# Shaping a minibinder against an Actinomycetes PIN domain protein

A leucine in the target's N-terminal loop lies among side chains from two binder helices. Around it, the site takes in more of that loop, a nonpolar patch, and a helix bearing acidic residues. The target is a PIN domain-containing protein from Actinomycetes, and its partner is an 83-residue minibinder. Every structure and every effect on binding described here is computed rather than measured.

Target sequence: MASGGLVRTVVYDTGALLAADRGSPDFLALHDELSAARVRPVVPVVVLAQAWRGGPQHRVSRILKGCDIVADDERIGRAAGVACGASGTADIVDAIVVVTAVQHQAAVITSDADDLRHLADSIGMKLSLFEV

Starting binder sequence: QMSRKQRLDLAENLIFYRIHDRVSPILKKDPEKGDKVEALTKAKVAASGDTSPVGVGLAYKEAAKEVLPAGTMARIIKAARSQ

Predicted starting complex, target first:
């Protein structure tokens, strides 16, 4: 059964990590539920760079210990550039989030789904998006 | 914001993905059973009317349980939840 829209994991974007930083109950509940299901969310390194300011950021540190932090490479960089061109946006971090999520068959946990949906639509990809 | 139902559905979606990954190789080795699971999954989705990823995942799980030998799905589900 082609997964039929099932997702393998999740990607946290910058808005999700910022929600963790401010102690958002909805985000923290989601993270705990994913941890109980033994899911390790993916965090692109560029997202980490947008959210981390040198601490103490105790909640972000806790979240990250349960995540897989992943670097982009040339393939992701080229795909992100194509996504920027197709969508007319210069937000390379959002583009890397979208293409990383496509690569991992992931949903994205985000604070602003509209921008990511526009990016995904522009490259002809359906992306599961959940706002926190 | 995500509702509690949406959070639980996402968690179940991830479990159904793991179940699919474990069942798919078995069915690839036995195309007759694979065809039965596919047909039963489609019939169960049509009957329920639930085409969401969770709805399809549940239909697939129940279809595989009807086709695979007794106890096989119980072991697969346990492994998927502890993965």
């Amino acid at each position: 059964m082609a997964s039929g829209g099932l997702v393998r994991t999740v990607v946290y974007d910058t808005g999700a990590l910022l929600a963790a930083d401010r102690g958002s109950p909805d985000f923290l509940a989601l993270h705990d539920e994913l941890s109980a299901a033994r899911v390790r969310p993916v965090v692109p390194v560029v997202v980490l760079a947008q959210a981390w300011r040198g601490g103490p950021q105790h909640r972000v540190s806790r979240i990250l210990k349960g995540c897989d932090i992943v670097a982009d490479d040339e393939r992701i960089g080229r795909a992100a550039g194509v996504a920027c061109g197709a969508s007319g946006t210069a937000d390379i971090v959002d583009a890397i989030v979208v293409v990383t999520a496509v690569q991992h068959q992931a949903a994205v946990i985000t604070s602003d789904a509209d921008d990511l949906r526009h990016l995904a639509d522009s490259i002809g990809m359906k992306l599961s998006l959940f706002e926190v | 914001q995500m509702s509690r139902k949406q959070r639980l559905d996402l968690a179940e979606n991830l479990i159904f993905y793991r179940i699919h990954d474990r069942v798919s190789p078995i069915l690839k080795k036995d195309p007759e059973k694979g065809d039965k699971v596919e047909a039963l999954t489609k019939a169960k989705v049509a009957a329920s009317g639930d085409t969401s990823p969770v709805g399809v995942g549940l239909a697939y799980k129940e279809a595989a349980k009807e086709v695979l030998p007794a106890g096989t799905m119980a072991r697969i589900i346990k492994a998927a939840r502890s993965q």

Each variant makes one substitution in the working design, the best binder so far, and is compared with it.

## 1. M2W

Binder Met2, in the opening loop, rests against target Leu30, Phe130 and Val132, and its backbone hydrogen-bonds to that of Glu131. With tryptophan here, the variant scores below the working design.

No reliable binding arrangement emerges. A rigid indole probably fits this nonpolar patch less easily than flexible methionine, which stays.

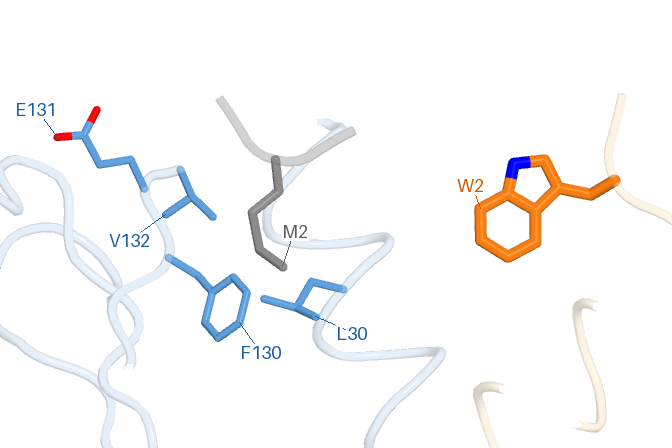
M2W laid onto the earlier design's pose near Leu30, Phe130, Glu131 and Val132, with the old side chain gray, the new one orange and target residues blue. Throughout, dashed lines are the polar contacts of just the one model drawn; only those that persist from model to model count as bonds in the text.

## 2. L8K

Leu8, on the binder's first helix, makes no lasting contact with the target. Lysine in its place scores above the working design and is carried forward.

Lys8 forms a salt bridge with target Glu33. The gain likely comes from giving an idle position the length and charge to reach an acidic neighbor.

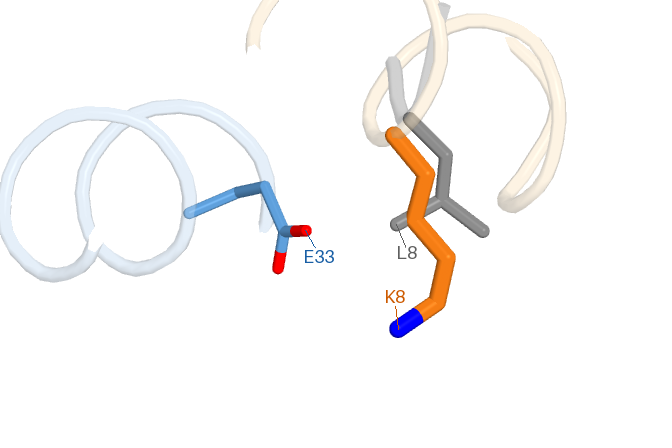
L8K with target Glu33.

## 3. G57W

Gly57, in the binder's third helix, only grazes target Leu6. The tryptophan variant scores far below the working design, so glycine remains.

The binder can no longer be placed with confidence. Glycine often allows close packing, and the largest side chain may demand more room than this spot offers.

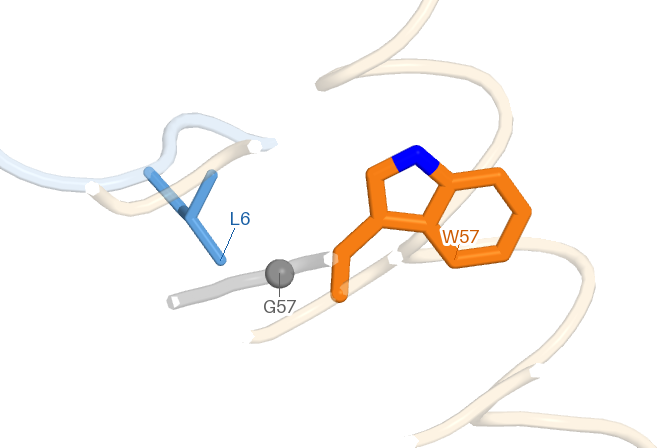
G57W beside target Leu6.

## 4. L10G

Binder Leu10 extends from the first helix to target Val10, Leu34 and Phe130. Reduced to glycine, it gives a variant that scores far below the working design.

The docking becomes uncertain. Removing the side chain probably leaves a hollow in the nonpolar interface, and glycine may also loosen the helix. Leucine is kept.

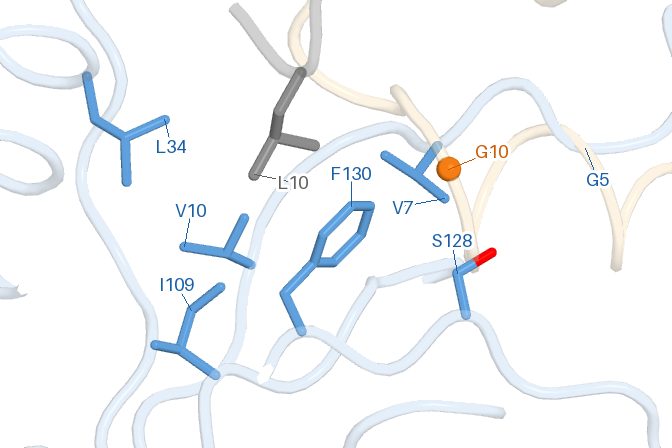
L10G laid onto the earlier design's pose, with target residues including Val10, Leu34, Ile109 and Phe130.

## 5. Y17H

Tyr17, on the binder's first helix, lies along target Leu6, Val7 and Arg8 and hydrogen-bonds to Gln105. Histidine scores below tyrosine and is set aside.

His17 merely brushes target Leu6 and Arg8. Binder Asn13 loses its hold on target Leu6 and Val7, and binder Leu10 parts from target Leu34, although binder Leu14 and Pro53 gain contacts. The shorter ring seems unable to hold the target's loop as tyrosine does.

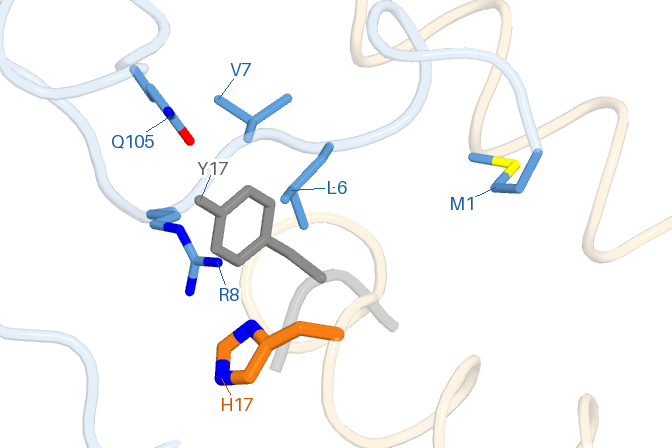
Y17H with target Met1, Leu6, Val7, Arg8 and Gln105.

## 6. Q1S

The binder's first residue, Gln1, makes only glancing contact with target Asp26 and Glu131. The serine substitution scores above the working design and becomes part of it.

Ser1 settles against target Asp26 and hydrogen-bonds to it. A short hydroxyl side chain is plausibly easier to fix beside the carboxylate than a long, mobile amide.

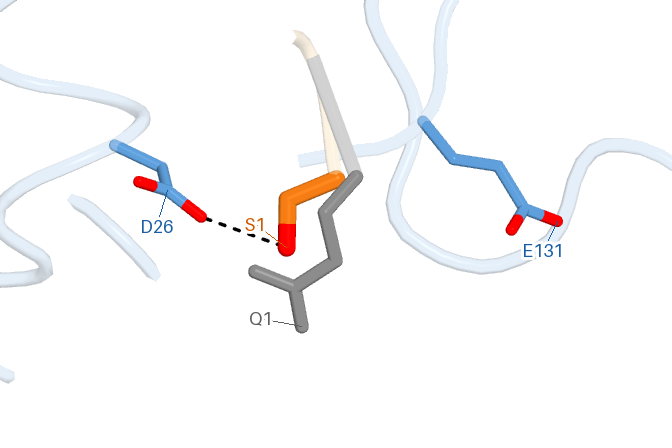
Q1S near target Asp26 and Glu131.

## 7. N13Y

From the first helix, binder Asn13 hydrogen-bonds to the backbone of target Gly5 and Val7 and leans on Leu6. Tyrosine here scores far below the working design and is dropped.

No dependable complex is predicted. Asparagine's compact amide can both donate and accept hydrogen bonds, which suits exposed backbone, whereas tyrosine probably holds its polar group too far out.

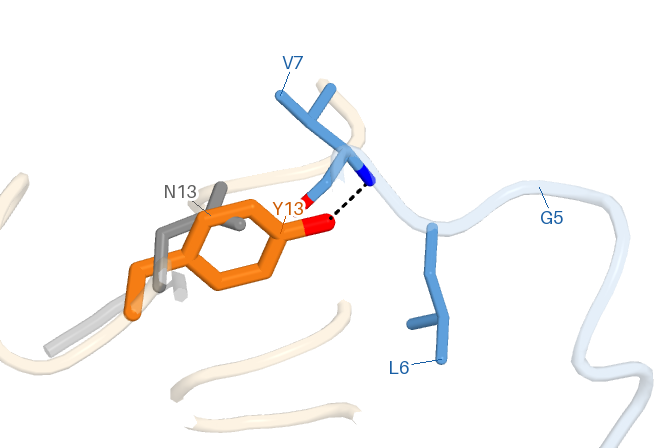
N13Y with target Gly5, Leu6 and Val7.

## 8. Q83Y

Gln83, at the binder's C-terminus, just skims target Arg38. Changed to tyrosine, it yields a variant that scores far below the working design, and glutamine stays.

Tyr83 touches target Arg38 just as lightly, while binder Tyr17 loses its hydrogen bond to target Gln105. These contacts do not readily explain so large a drop.

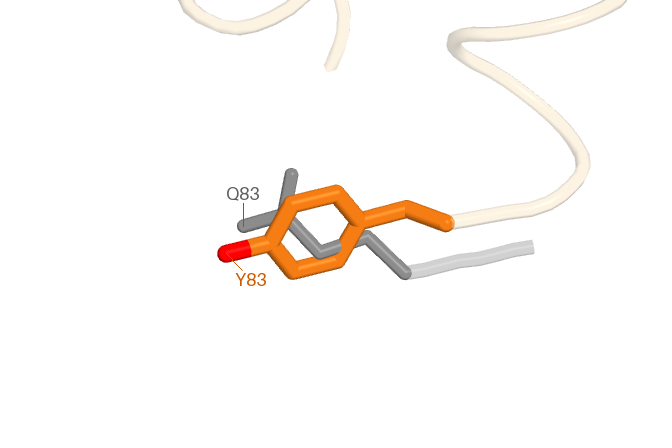
Q83Y, with no target residue close enough to be drawn.

## 9. N13W

Tryptophan now replaces binder Asn13, whose amide bonds to the backbone on either side of target Leu6. The result scores far below the working design.

As with tyrosine, the binder's placement is unresolved. The indole likely cannot reproduce the amide's hydrogen bonds and may also crowd the loop. Asn13 is retained.

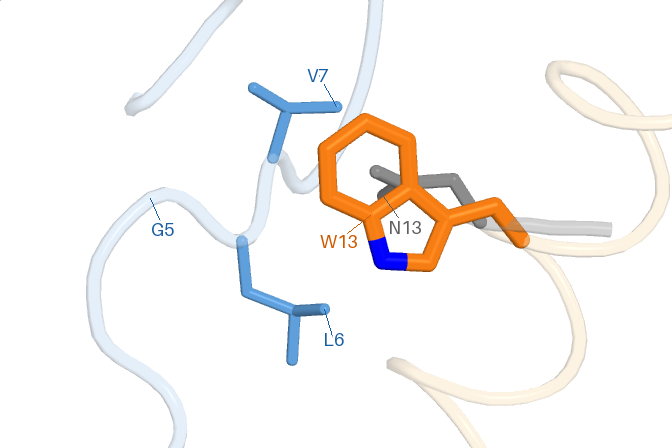
N13W beside target Gly5, Leu6 and Val7.

## 10. Y17R

Binder Tyr17 still lies against target Leu6, Val7 and Arg8, with a hydrogen bond to Gln105. The arginine variant scores above the working design and takes its place.

Arg17 keeps those contacts, reaches target Ser3 and hydrogen-bonds to the backbone of target Leu6. It brings positive charge close to target Arg8, but binder Asp21 now forms a salt bridge with that residue, which may offset the repulsion. Binder Ser82 also gains a backbone hydrogen bond to target Arg38. Taken with histidine's result, this suggests that the position rewards reach combined with hydrogen bonding.

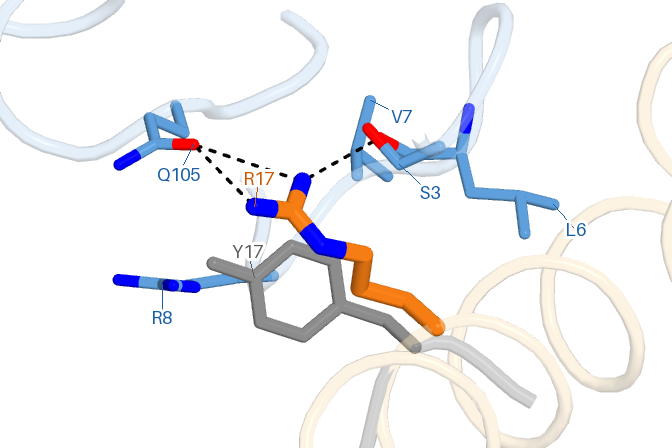
Y17R with target Ser3, Leu6, Val7, Arg8 and Gln105.

## 11. D21R

Asp21, on the binder's first helix, pairs with target Arg8. Reversing its charge with arginine scores far below the working design, so aspartate remains.

The prediction settles on no trustworthy arrangement. The substitution removes the salt bridge and presumably adds repulsion where binder Arg17 and target Arg8 already sit close together.

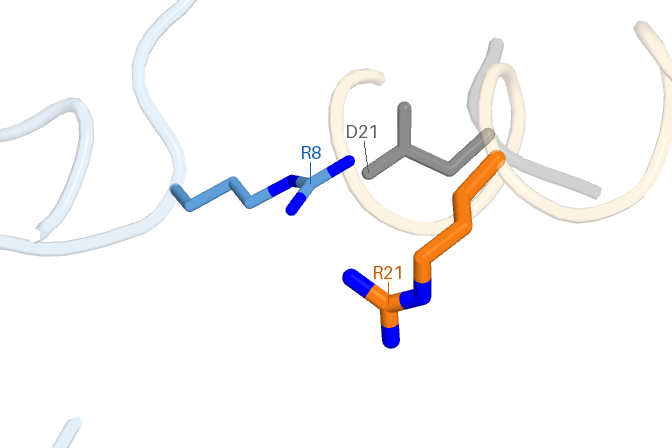
D21R laid onto the earlier design's pose, beside target Arg8.

## 12. N13M

Flexible, unbranched methionine replaces binder Asn13, the hydrogen-bonding partner of target Gly5 and Val7. This variant scores far below the working design and is not kept.

Met13 nestles against target Leu6 and Val7 but makes neither backbone bond. Binder His20 and Tyr60 lose their links to target Met1, as does binder Ser82 to target Arg38. With both aromatics also faring poorly, the missing amide is the likeliest common cause.

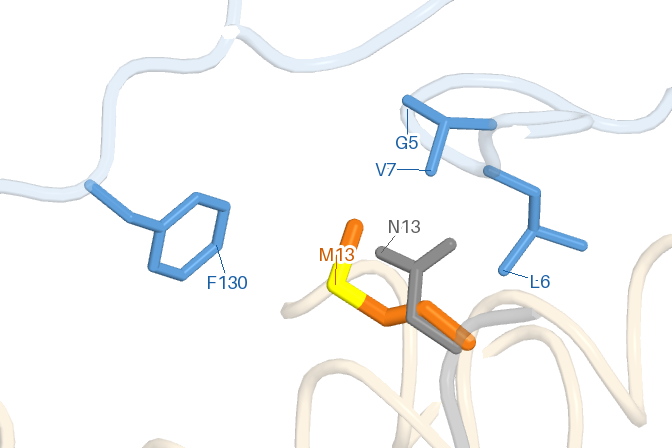
N13M with target Gly5, Leu6, Val7 and Phe130.

## 13. R18S

Binder Arg18 stretches from the first helix to hydrogen-bond with the backbone of target Ala37 and Arg38. Serine scores far below arginine, which stays.

Ser18 has no consistent target contact, and binder Leu10 loses target Leu34. A salt bridge gained between binder Arg7 and target Glu33 does not make up the difference. Arginine probably suits the free carbonyls at the end of the target's helix, which serine is too short to reach.

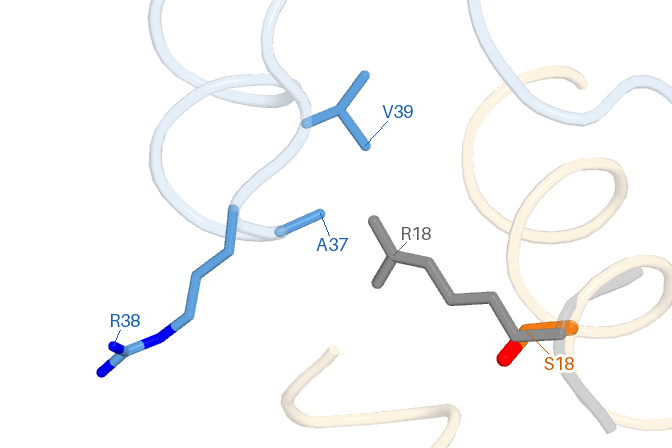
R18S near target Ala37, Arg38 and Val39.

## 14. L14V

Leu14, midway along the binder's first helix, touches target Val7, Arg8, Thr9 and Val39. With the smaller valine, the variant scores above the working design and is adopted.

Val14 contacts only target Val39. Binder Ala11 now meets target Glu33, while binder Leu10 and Ser82 lose their respective links to target Leu34 and Arg38. A smaller side chain may let the helix seat more comfortably, though the contacts alone do not account for the gain.

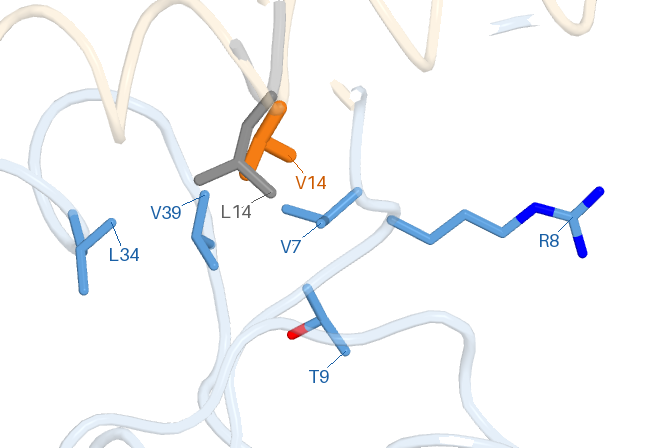
L14V with target Val7, Arg8, Thr9, Leu34 and Val39.

## 15. V14Y

Binder Val14, resting on target Val39, is exchanged for tyrosine. The substitution scores far below the working design, and valine is kept.

No convincing bound structure results. Valine outranks leucine and tyrosine falls well short of valine, so space here appears limited.

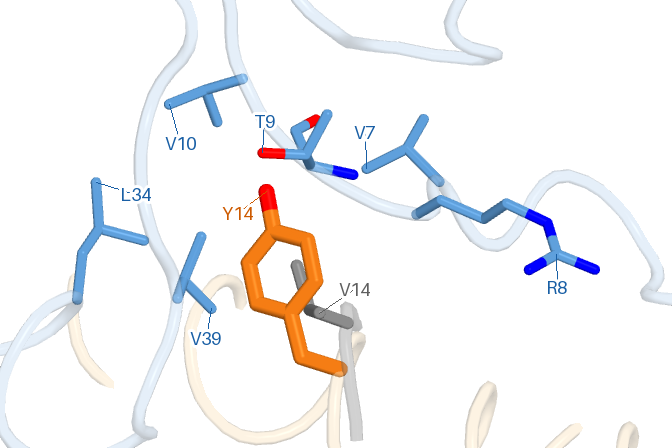
V14Y among target Val7, Arg8, Thr9, Val10, Leu34 and Val39.

## 16. G57F

Phenylalanine replaces binder Gly57, which scarcely reaches target Leu6. The variant scores below the working design, leaving glycine in place.

Phe57 does press against target Leu6, but binder Tyr60 shifts from target Met1 to Ala2, and binder His20 loses its hydrogen bond to the target's Met1 backbone. Bulk here seems to displace the target's N-terminus, consistent with the heavier penalty for tryptophan.

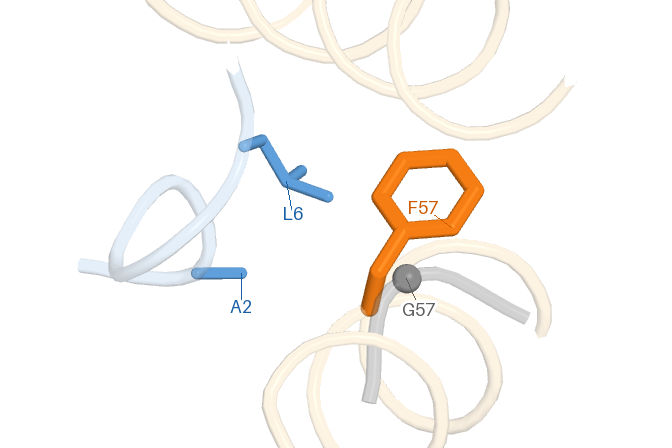
G57F with target Ala2 and Leu6.

## The resulting design

The best design overall is variant 14, which carries Q1S, L8K, L14V and Y17R. It scores far above the starting design, and its interface is predicted with confidence.

Final binder sequence: SMSRKQRKDLAENVIFRRIHDRVSPILKKDPEKGDKVEALTKAKVAASGDTSPVGVGLAYKEAAKEVLPAGTMARIIKAARSQ

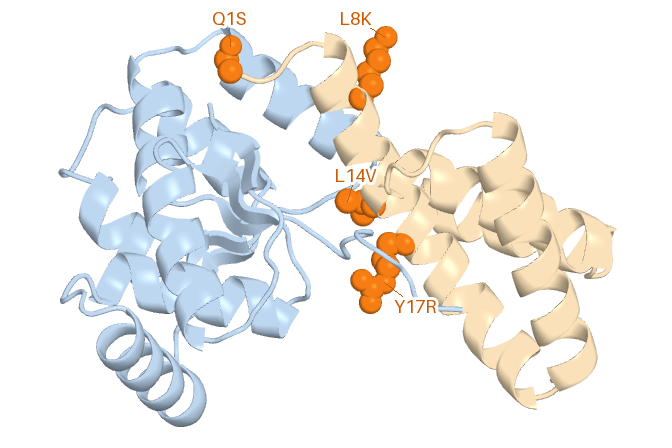
The whole final complex, with the target pale blue, the binder pale orange and the side chains that differ from the start as orange spheres.

## What this target wants from a binder

The predictions favor an interface carried by the binder's first helix, with polar side chains that reach the target's backbone. Binder Asn13 supplies a compact amide for target Gly5 and Val7. Binder Arg17 offers a long hydrogen-bond donor to target Leu6 and Gln105, and binder Arg18 does the same for target Ala37 and Arg38.

Nonpolar positions do best when sized to fit: flexible Met2 against target Leu30 and Phe130, Leu10 against target Val10 and Phe130, and small Val14 against target Val39. At the edges, the predictions favor binder Ser1 beside target Asp26, a positive Lys8 near target Glu33, and a negative Asp21 opposite target Arg8.

On the binder, they disfavor aromatic bulk at positions 2, 13, 14 and 57, shortened side chains at 10, 17 and 18, a positive charge at 21 and, for unclear reasons, tyrosine at 83. They also argue against trading hydrogen bonds to the target's backbone for extra nonpolar contact.